Minibinder swaps against a Klebsiella trehalase family glycosidase

The target was a trehalase family glycosidase from Klebsiella, possibly a single domain of it.

Target sequence: PQHLATIRTTSIVPVDLNDMMLHLEKTLERASKASGDSSGATQYDALANARQQAIDKYLWNDKDGCYADYDLKSHKVRN

Starting binder: MSKKEELAEILVEDKAYLKRAKKFIKAEKRKSKDPHYKHYSKKFKKLFKELKPLLKQLFKIVSKFEDDLGEEVKPVIDELEEAIDEIKELA

Modelled complex:
Amino acid sequence: PQHLATIRTTSIVPVDLNDMMLHLEKTLERASKASGDSSGATQYDALANARQQAIDKYLWNDKDGCYADYDLKSHKVRN
Amino acid sequence: MSKKEELAEILVEDKAYLKRAKKFIKAEKRKSKDPHYKHYSKKFKKLFKELKPLLKQLFKIVSKFEDDLGEEVKPVIDELEEAIDEIKELA
């Protein structure tokens, strides 16, 4: 395996999955608006904004490279 | 232009994303059955519980207009249905 850190996602939500959910929430906002459900569009816009803020915080730590993908089992050492 | 045409454009734009989501869900299902990834799957199960209703809501919206959305959207609806089917086994 390349890095054990890429397998260790249980204590830190993976950026890829959150990006996927963000995209879906934005899609739902657009689809709700297009289908005439402005209340739903507002709801999904709020969910997307909250997730974007969480991702921005996570990406800041992920730029350091060690914290987001590290620390489930015996590994505390960064490579 | 109509709400239906706008919705069709949104779905066609998302076709590659839905394919990627389906592949991701399949990979996570495989990992969740592997003893080496047991601790890994706990946090992902929680996230998939959040993901599932989002996919279902999109399908619900699209289904209201299915007859009006045109043939180019049918493969995207199929991808969405398949993604929902894949995630049901996780939740």

All structures and effects on binding were computed by a predictive model, not measured.

1. The first step was E13D+L47I+L54F. Binder E13 had formed a salt bridge with target R30, L47 had touched target L17 and M21, and L54 had met target L24, E25, L28 and Y44. The variant ranked far lower than the start. D13 kept the bridge and F54 added target M21, but I47 lost it, and the binder's E50 bridge to target R51 disappeared. Altered shapes on binder helix 2 may have disturbed the fit.

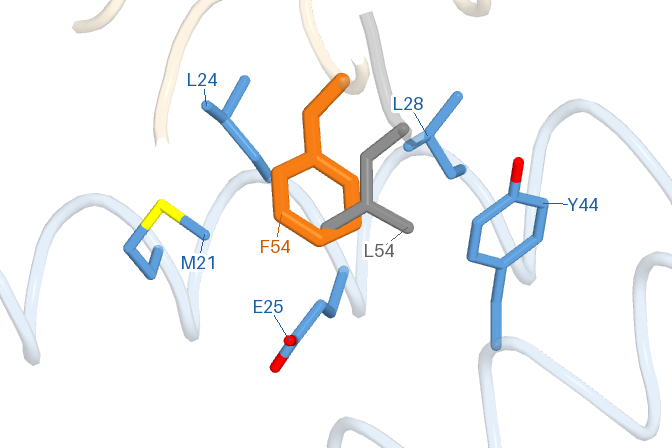
L54F near target M21, L24, E25, L28 and Y44, with the old side chain gray, the new orange and target residues blue. These views use one predicted model apiece and draw its polar contacts as dashes; the description keeps to bonds found in a majority of the models.

2. F24K+F44I+A91L changed binder F24, which had covered target L17 and M20, F44, which had met target P14, and the non-contacting A91. The combination was predicted to be severely damaging. No reliable binding arrangement emerged, perhaps because lysine brought charge onto a hydrophobic patch.

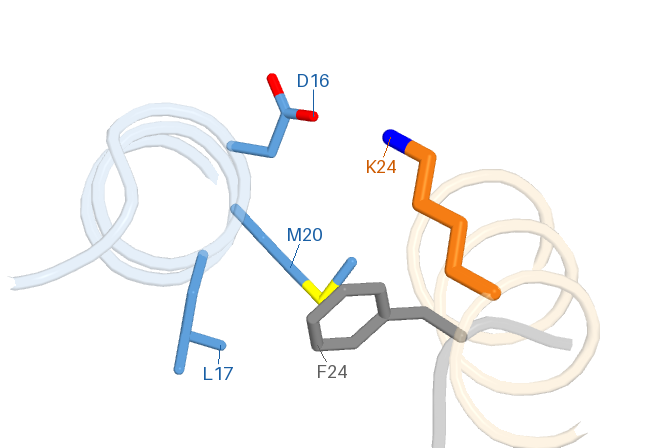
F24K overlaid on the earlier pose, near target D16, L17 and M20.

3. L7Y+L47Q replaced the binder leucines lying against target A31 and against target L17 and M21, respectively. It ranked lower. The binder shifted, with Y7 meeting target A34 and Q47 retaining only target L17. Extra bulk at 7 or polarity at 47 could have been responsible.

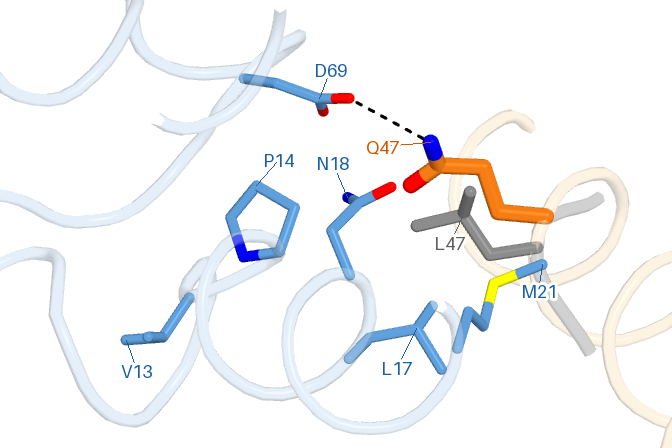
L47Q near target P14, L17 and M21.

4. L7D+F44W+L47D revisited those leucines, along with the binder phenylalanine on target P14. The ranking fell steeply. The model could not place the binder confidently, plausibly because burying aspartates against nonpolar residues strips away their water without compensation.

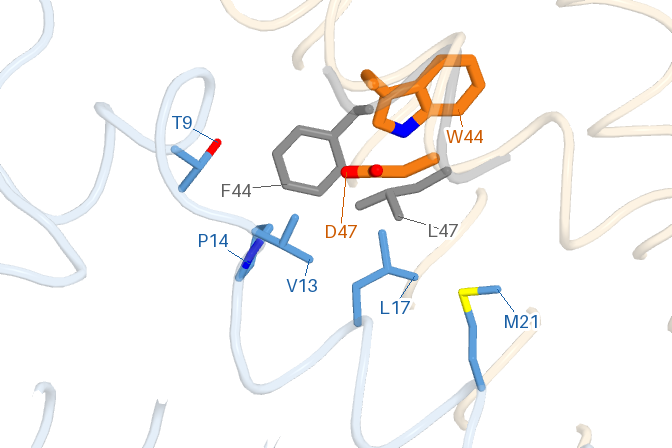
L47D+F44W superimposed on the earlier pose, near target P14, L17 and M21.

5. Next came Y17F+Y40E. Binder Y17 had contacted target M20, H23 and L24 and hydrogen-bonded to the M20 backbone, while Y40 had touched target T10. The pair was predicted to be advantageous and became the incumbent. F17 preserved the packing, whereas E40 made no lasting contact. The ring apparently mattered more than the hydroxyl, though neither swap was tested alone.

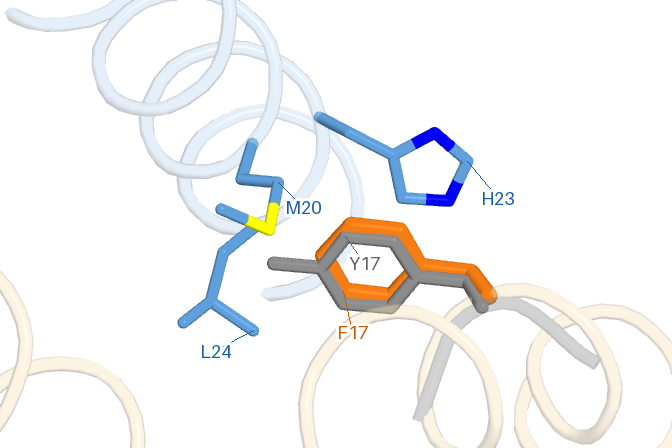
Y17F beside target M20, H23 and L24.

6. In E28Q+F44M+L51F, binder E28 had lacked a stable contact, F44 had met target P14, and L51 had met target M21. This variant ranked higher and took over as incumbent. Q28 grazed target V13, M44 spanned target V13, P14 and L17, and F51 reached target L17, M21 and L24. Fuller coverage of this hydrophobic surface probably helped.

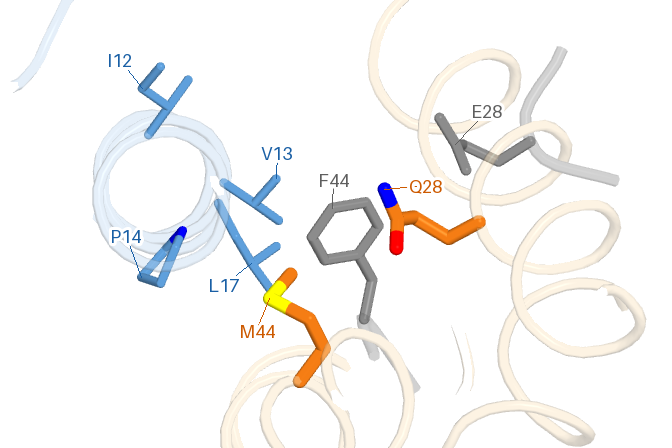
F44M+E28Q near target V13, P14 and L17.

7. D14E+F65P altered binder D14, hydrogen-bonded to target H23 and T27, and F65, which had rested on target S35. The prediction was heavy damage. E14 kept the hydrogen bonds, but P65 lost contact, the binder moved, and its M44 left the target. Proline, which lacks a backbone NH, may have disrupted helix 2.

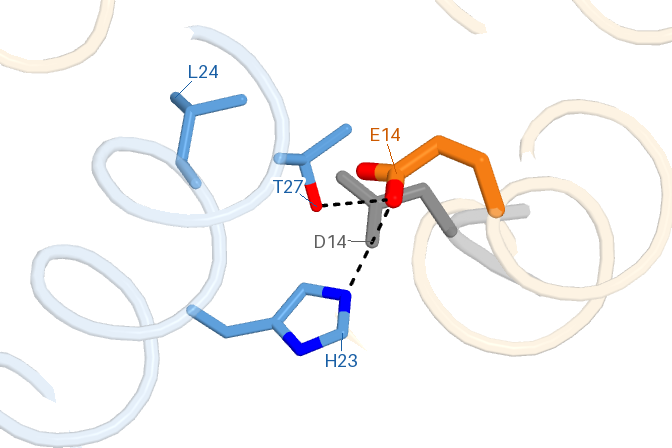
D14E beside target H23, L24 and T27.

8. E6K+E40Y changed binder E6, on target A34, and E40, which had brushed target V13. The swaps were predicted to be tolerated, and the incumbent stayed. K6 retained target A34 despite nearing the like-charged target R30, and Y40 met target T10 and V13. Both peripheral positions seemed permissive, unless their effects cancelled.

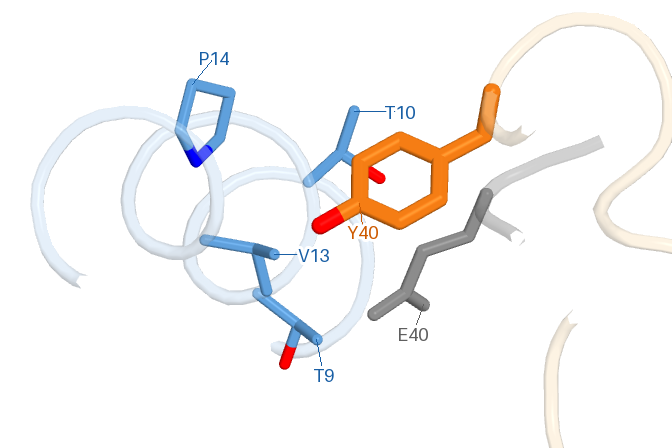
E40Y near target T10 and V13.

9. E13R+F24W+L47Q targeted the binder's bridge to target R30, its ring on target L17 and M20, and its leucine on target P14, L17 and M21. It ranked far below the incumbent. W24 added target D16, but R13 faced target R30 with the same charge, and Q47 kept only target L17. Repulsion and thinner packing were both plausible causes.

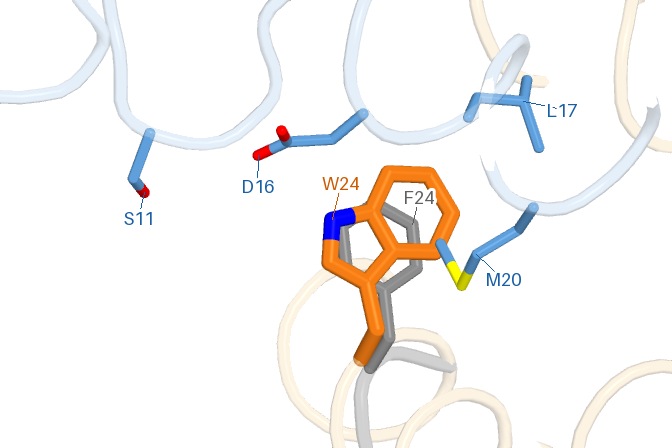
F24W near target D16, L17 and M20.

10. D14E+F24L+F51H altered the binder's link to target H23 and T27 and both rings flanking target L17. It was predicted to be very damaging. No dependable pose remained. A smaller leucine and a more polar histidine may have covered the hydrophobic center poorly.

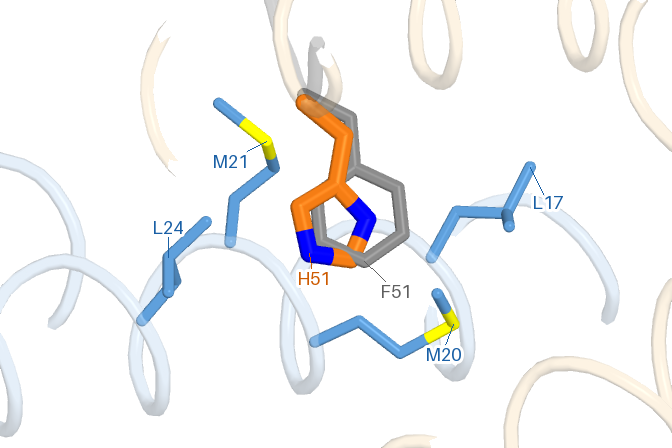
F51H near target L17, M20, M21 and L24.

11. K4A+L7I+L58F involved the binder's non-contacting K4, L7 on target A31 and A34, and L58 on target L24, T27 and L28. Ranking higher, it became the incumbent. A4 stayed clear, I7 kept target A31, and F58 exchanged target L28 for A31. The ring may have fitted well over that small alanine, though the credit could not be divided.

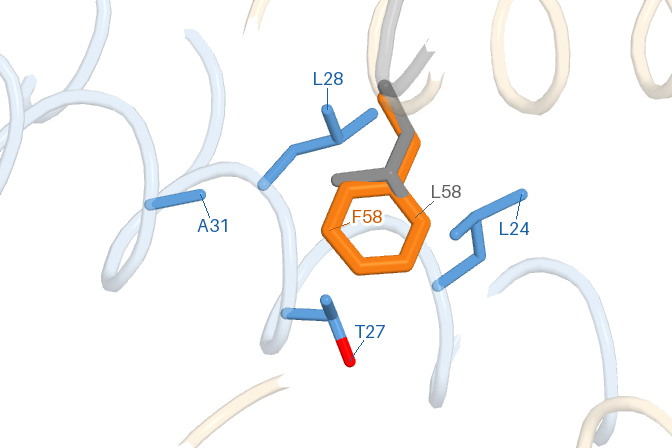
L58F near target L24, T27, L28 and A31.

12. D14E+M44E lengthened the binder acid bonded to target H23 and T27 and replaced the methionine on target V13, P14 and L17. The ranking barely moved, so the incumbent remained. E14 preserved the hydrogen bonds, while E44 only skimmed target P14 and L17. This suggested that packing at 44 was dispensable, and that the companions of D14E had caused the drops in steps 7 and 10.

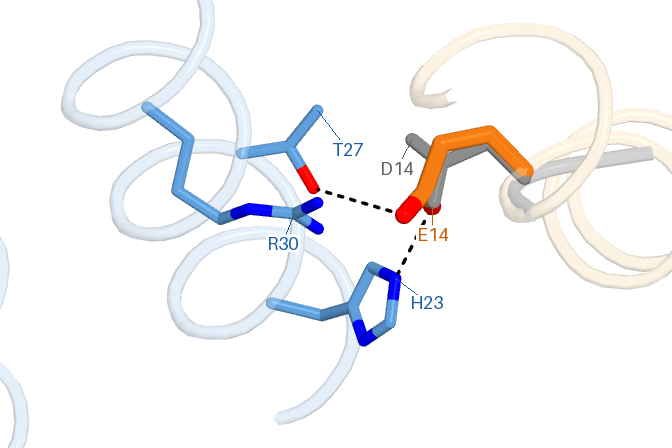
D14E near target H23, T27 and R30, with the old binder overlaid on the new pose.

13. Before I10W+F17I+E40Q, binder I10 had contacted target R30 and A31, F17 had covered target M20, H23 and L24, and E40 had grazed target T10 and V13. The variant ranked much lower. W10 added target A34 and Q40 met target T10, but I17 no longer reached target L24. Losing the ring at 17 or crowding position 10 might explain the drop.

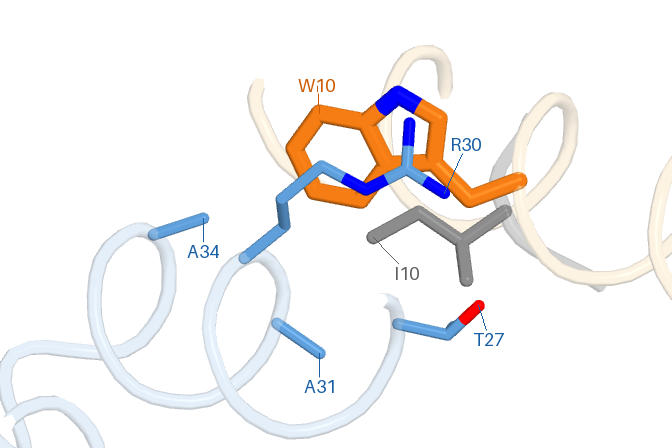
I10W near target R30, A31 and A34.

14. F51Y+I61E changed binder F51, on target L17, M21 and L24, and I61, on target A31. The model predicted severe damage. Y51 added target M20, while E61 hydrogen-bonded to target S35 but approached the negative target D37. Charge repulsion or a buried hydroxyl probably outweighed these gains.

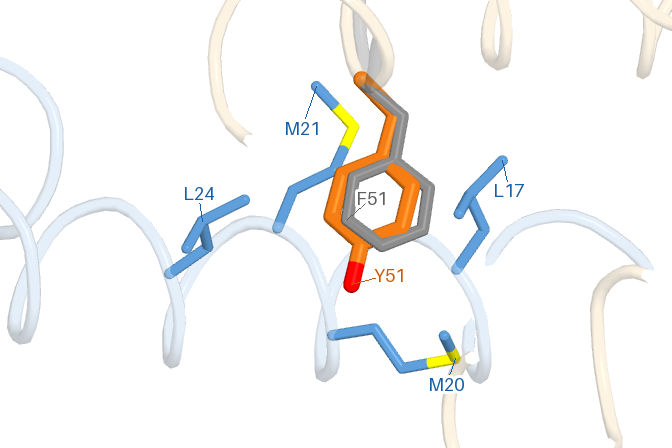
F51Y near target L17, M20, M21 and L24, with the old binder placed on the new pose.

15. F24D+F51Y+L54N altered three binder residues that together had covered target V13, L17, M20, M21, L24, E25 and L28. It ranked far lower. D24 hardly reached the target, Y51 lost target L17, and N54 lost target M21 and E25. Polar groups seemed ill-suited to this largely hydrophobic stretch.

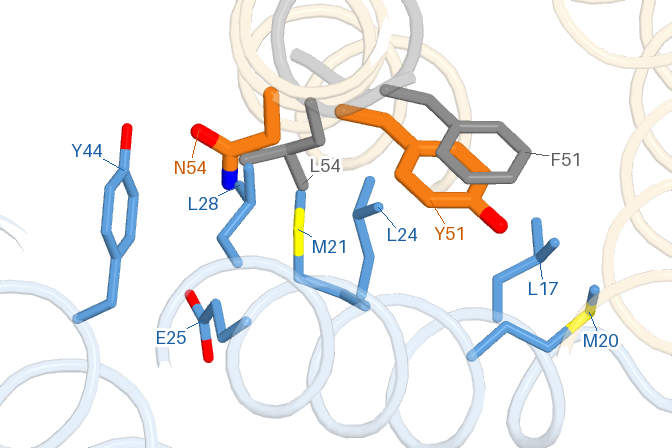
L54N+F51Y near target L17, M21, L24 and L28.

16. E13F+A21M+F58W replaced the binder's bridge to target R30, an alanine grazing target M20, and the ring on target L24, T27 and A31. It was predicted to be damaging. M21 of the binder settled against target M20 and W58 kept the same partners, but F13 only brushed target H23 and R30. The missing salt bridge or the added bulk may have been responsible.

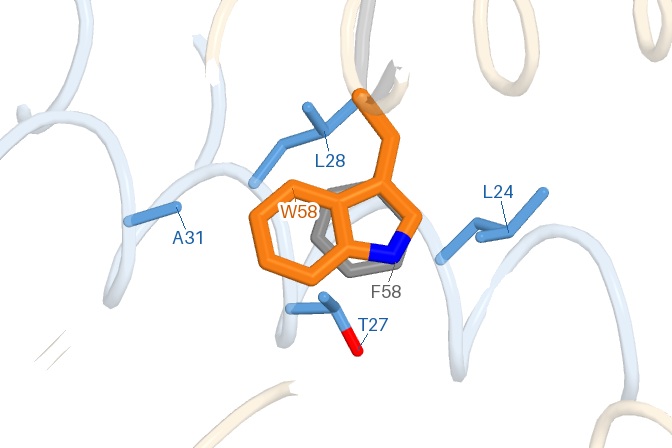
F58W near target L24, T27 and A31.

17. Q28F+L55Y changed binder Q28, just reaching target V13, and L55, on target L24. The ranking dropped sharply. F28 made no stable contact, and Y55 retained target L24. These contacts did not explain so large a loss.

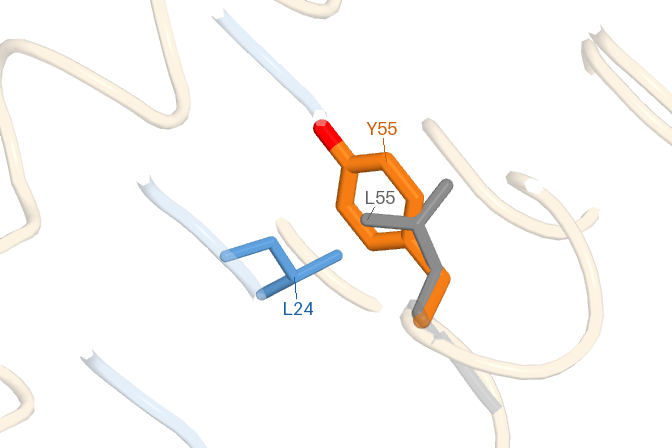
L55Y beside target L24, with the old binder superimposed on the new pose.

18. F17W+M44Q swapped the binder ring on target M20, H23 and L24 and the methionine on target V13, P14 and L17. Both together were predicted to be tolerated, without displacing the incumbent. W17 kept the same partners, whereas Q44 held only target V13. Apparently position 17 had room for a larger ring, and 44 again accepted polarity.

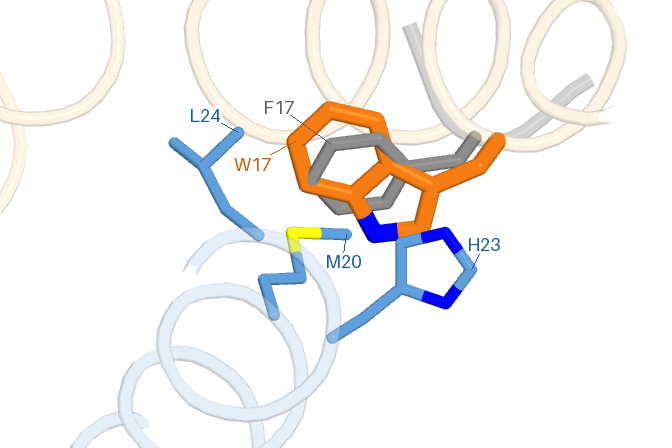
F17W beside target M20, H23 and L24.

19. Q28Y+K31I+F58I altered two binder residues skimming target V13, plus the ring on target L24, T27 and A31. It ranked far beneath the incumbent. Y28 lost contact, I31 met target T10, and I58 traded target A31 for L28. Losing the ring may have hurt, although an aromatic at binder position 28 had also accompanied the drop in step 17.

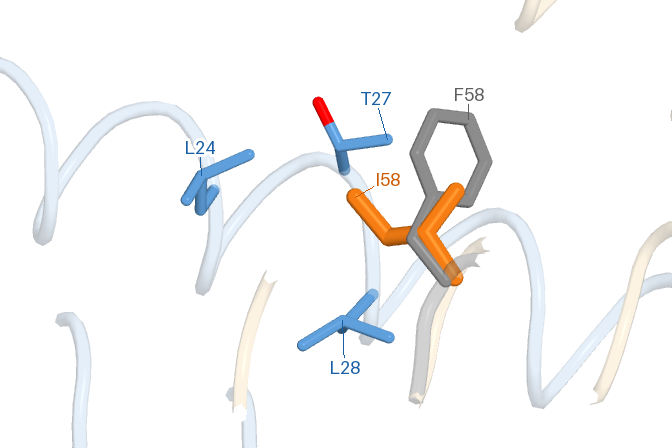
F58I near target L24, T27 and L28, with the old binder overlaid on the new pose.

The best design came from step 11 and carried K4A+L7I+Y17F+E28Q+Y40E+F44M+L51F+L58F. It ranked far higher than the start, with a confidently predicted interface.

Final binder: MSKAEEIAEILVEDKAFLKRAKKFIKAQKRKSKDPHYKHESKKMKKLFKEFKPLLKQFFKIVSKFEDDLGEEVKPVIDELEEAIDEIKELA

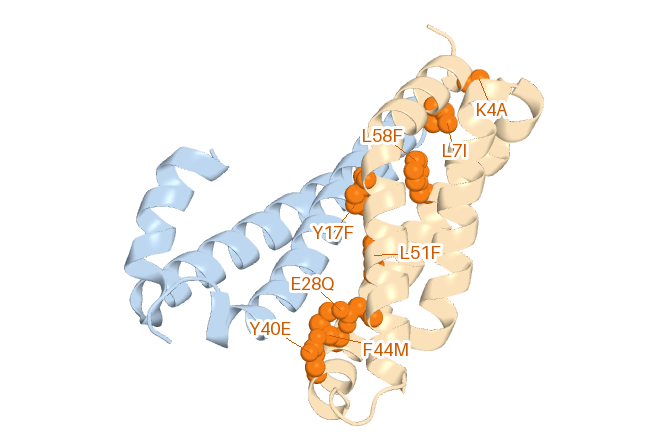
The final complex, with the target pale blue, the binder pale orange and side chains differing from the start as orange spheres.

Because swaps always came in groups, preferences at single positions remained inferences. Above all, the predictions favored hydrophobic coverage of target L17, M20, M21, L24, L28 and A31. The best binder supplied it with phenylalanines at 17, 24, 51 and 58, leucines at 47, 54 and 55, and isoleucines at 7, 10 and 61. Tryptophan was also tolerated at 17. Beside that surface, the predictions favored acids at binder position 13, pairing with target R30, and at 14, where aspartate or glutamate bonded to target H23 and T27. Binder positions 6, 40 and 44 appeared more flexible.

The predictions argued against polar or charged side chains at binder positions 24, 47, 51, 54 and 61, a positive charge at 13, and proline at 65. Aromatics at 7, 10, 28, 54 and 55 appeared only in lower-ranked variants, so hydrophobic side chains seemed to need the right size and shape as well.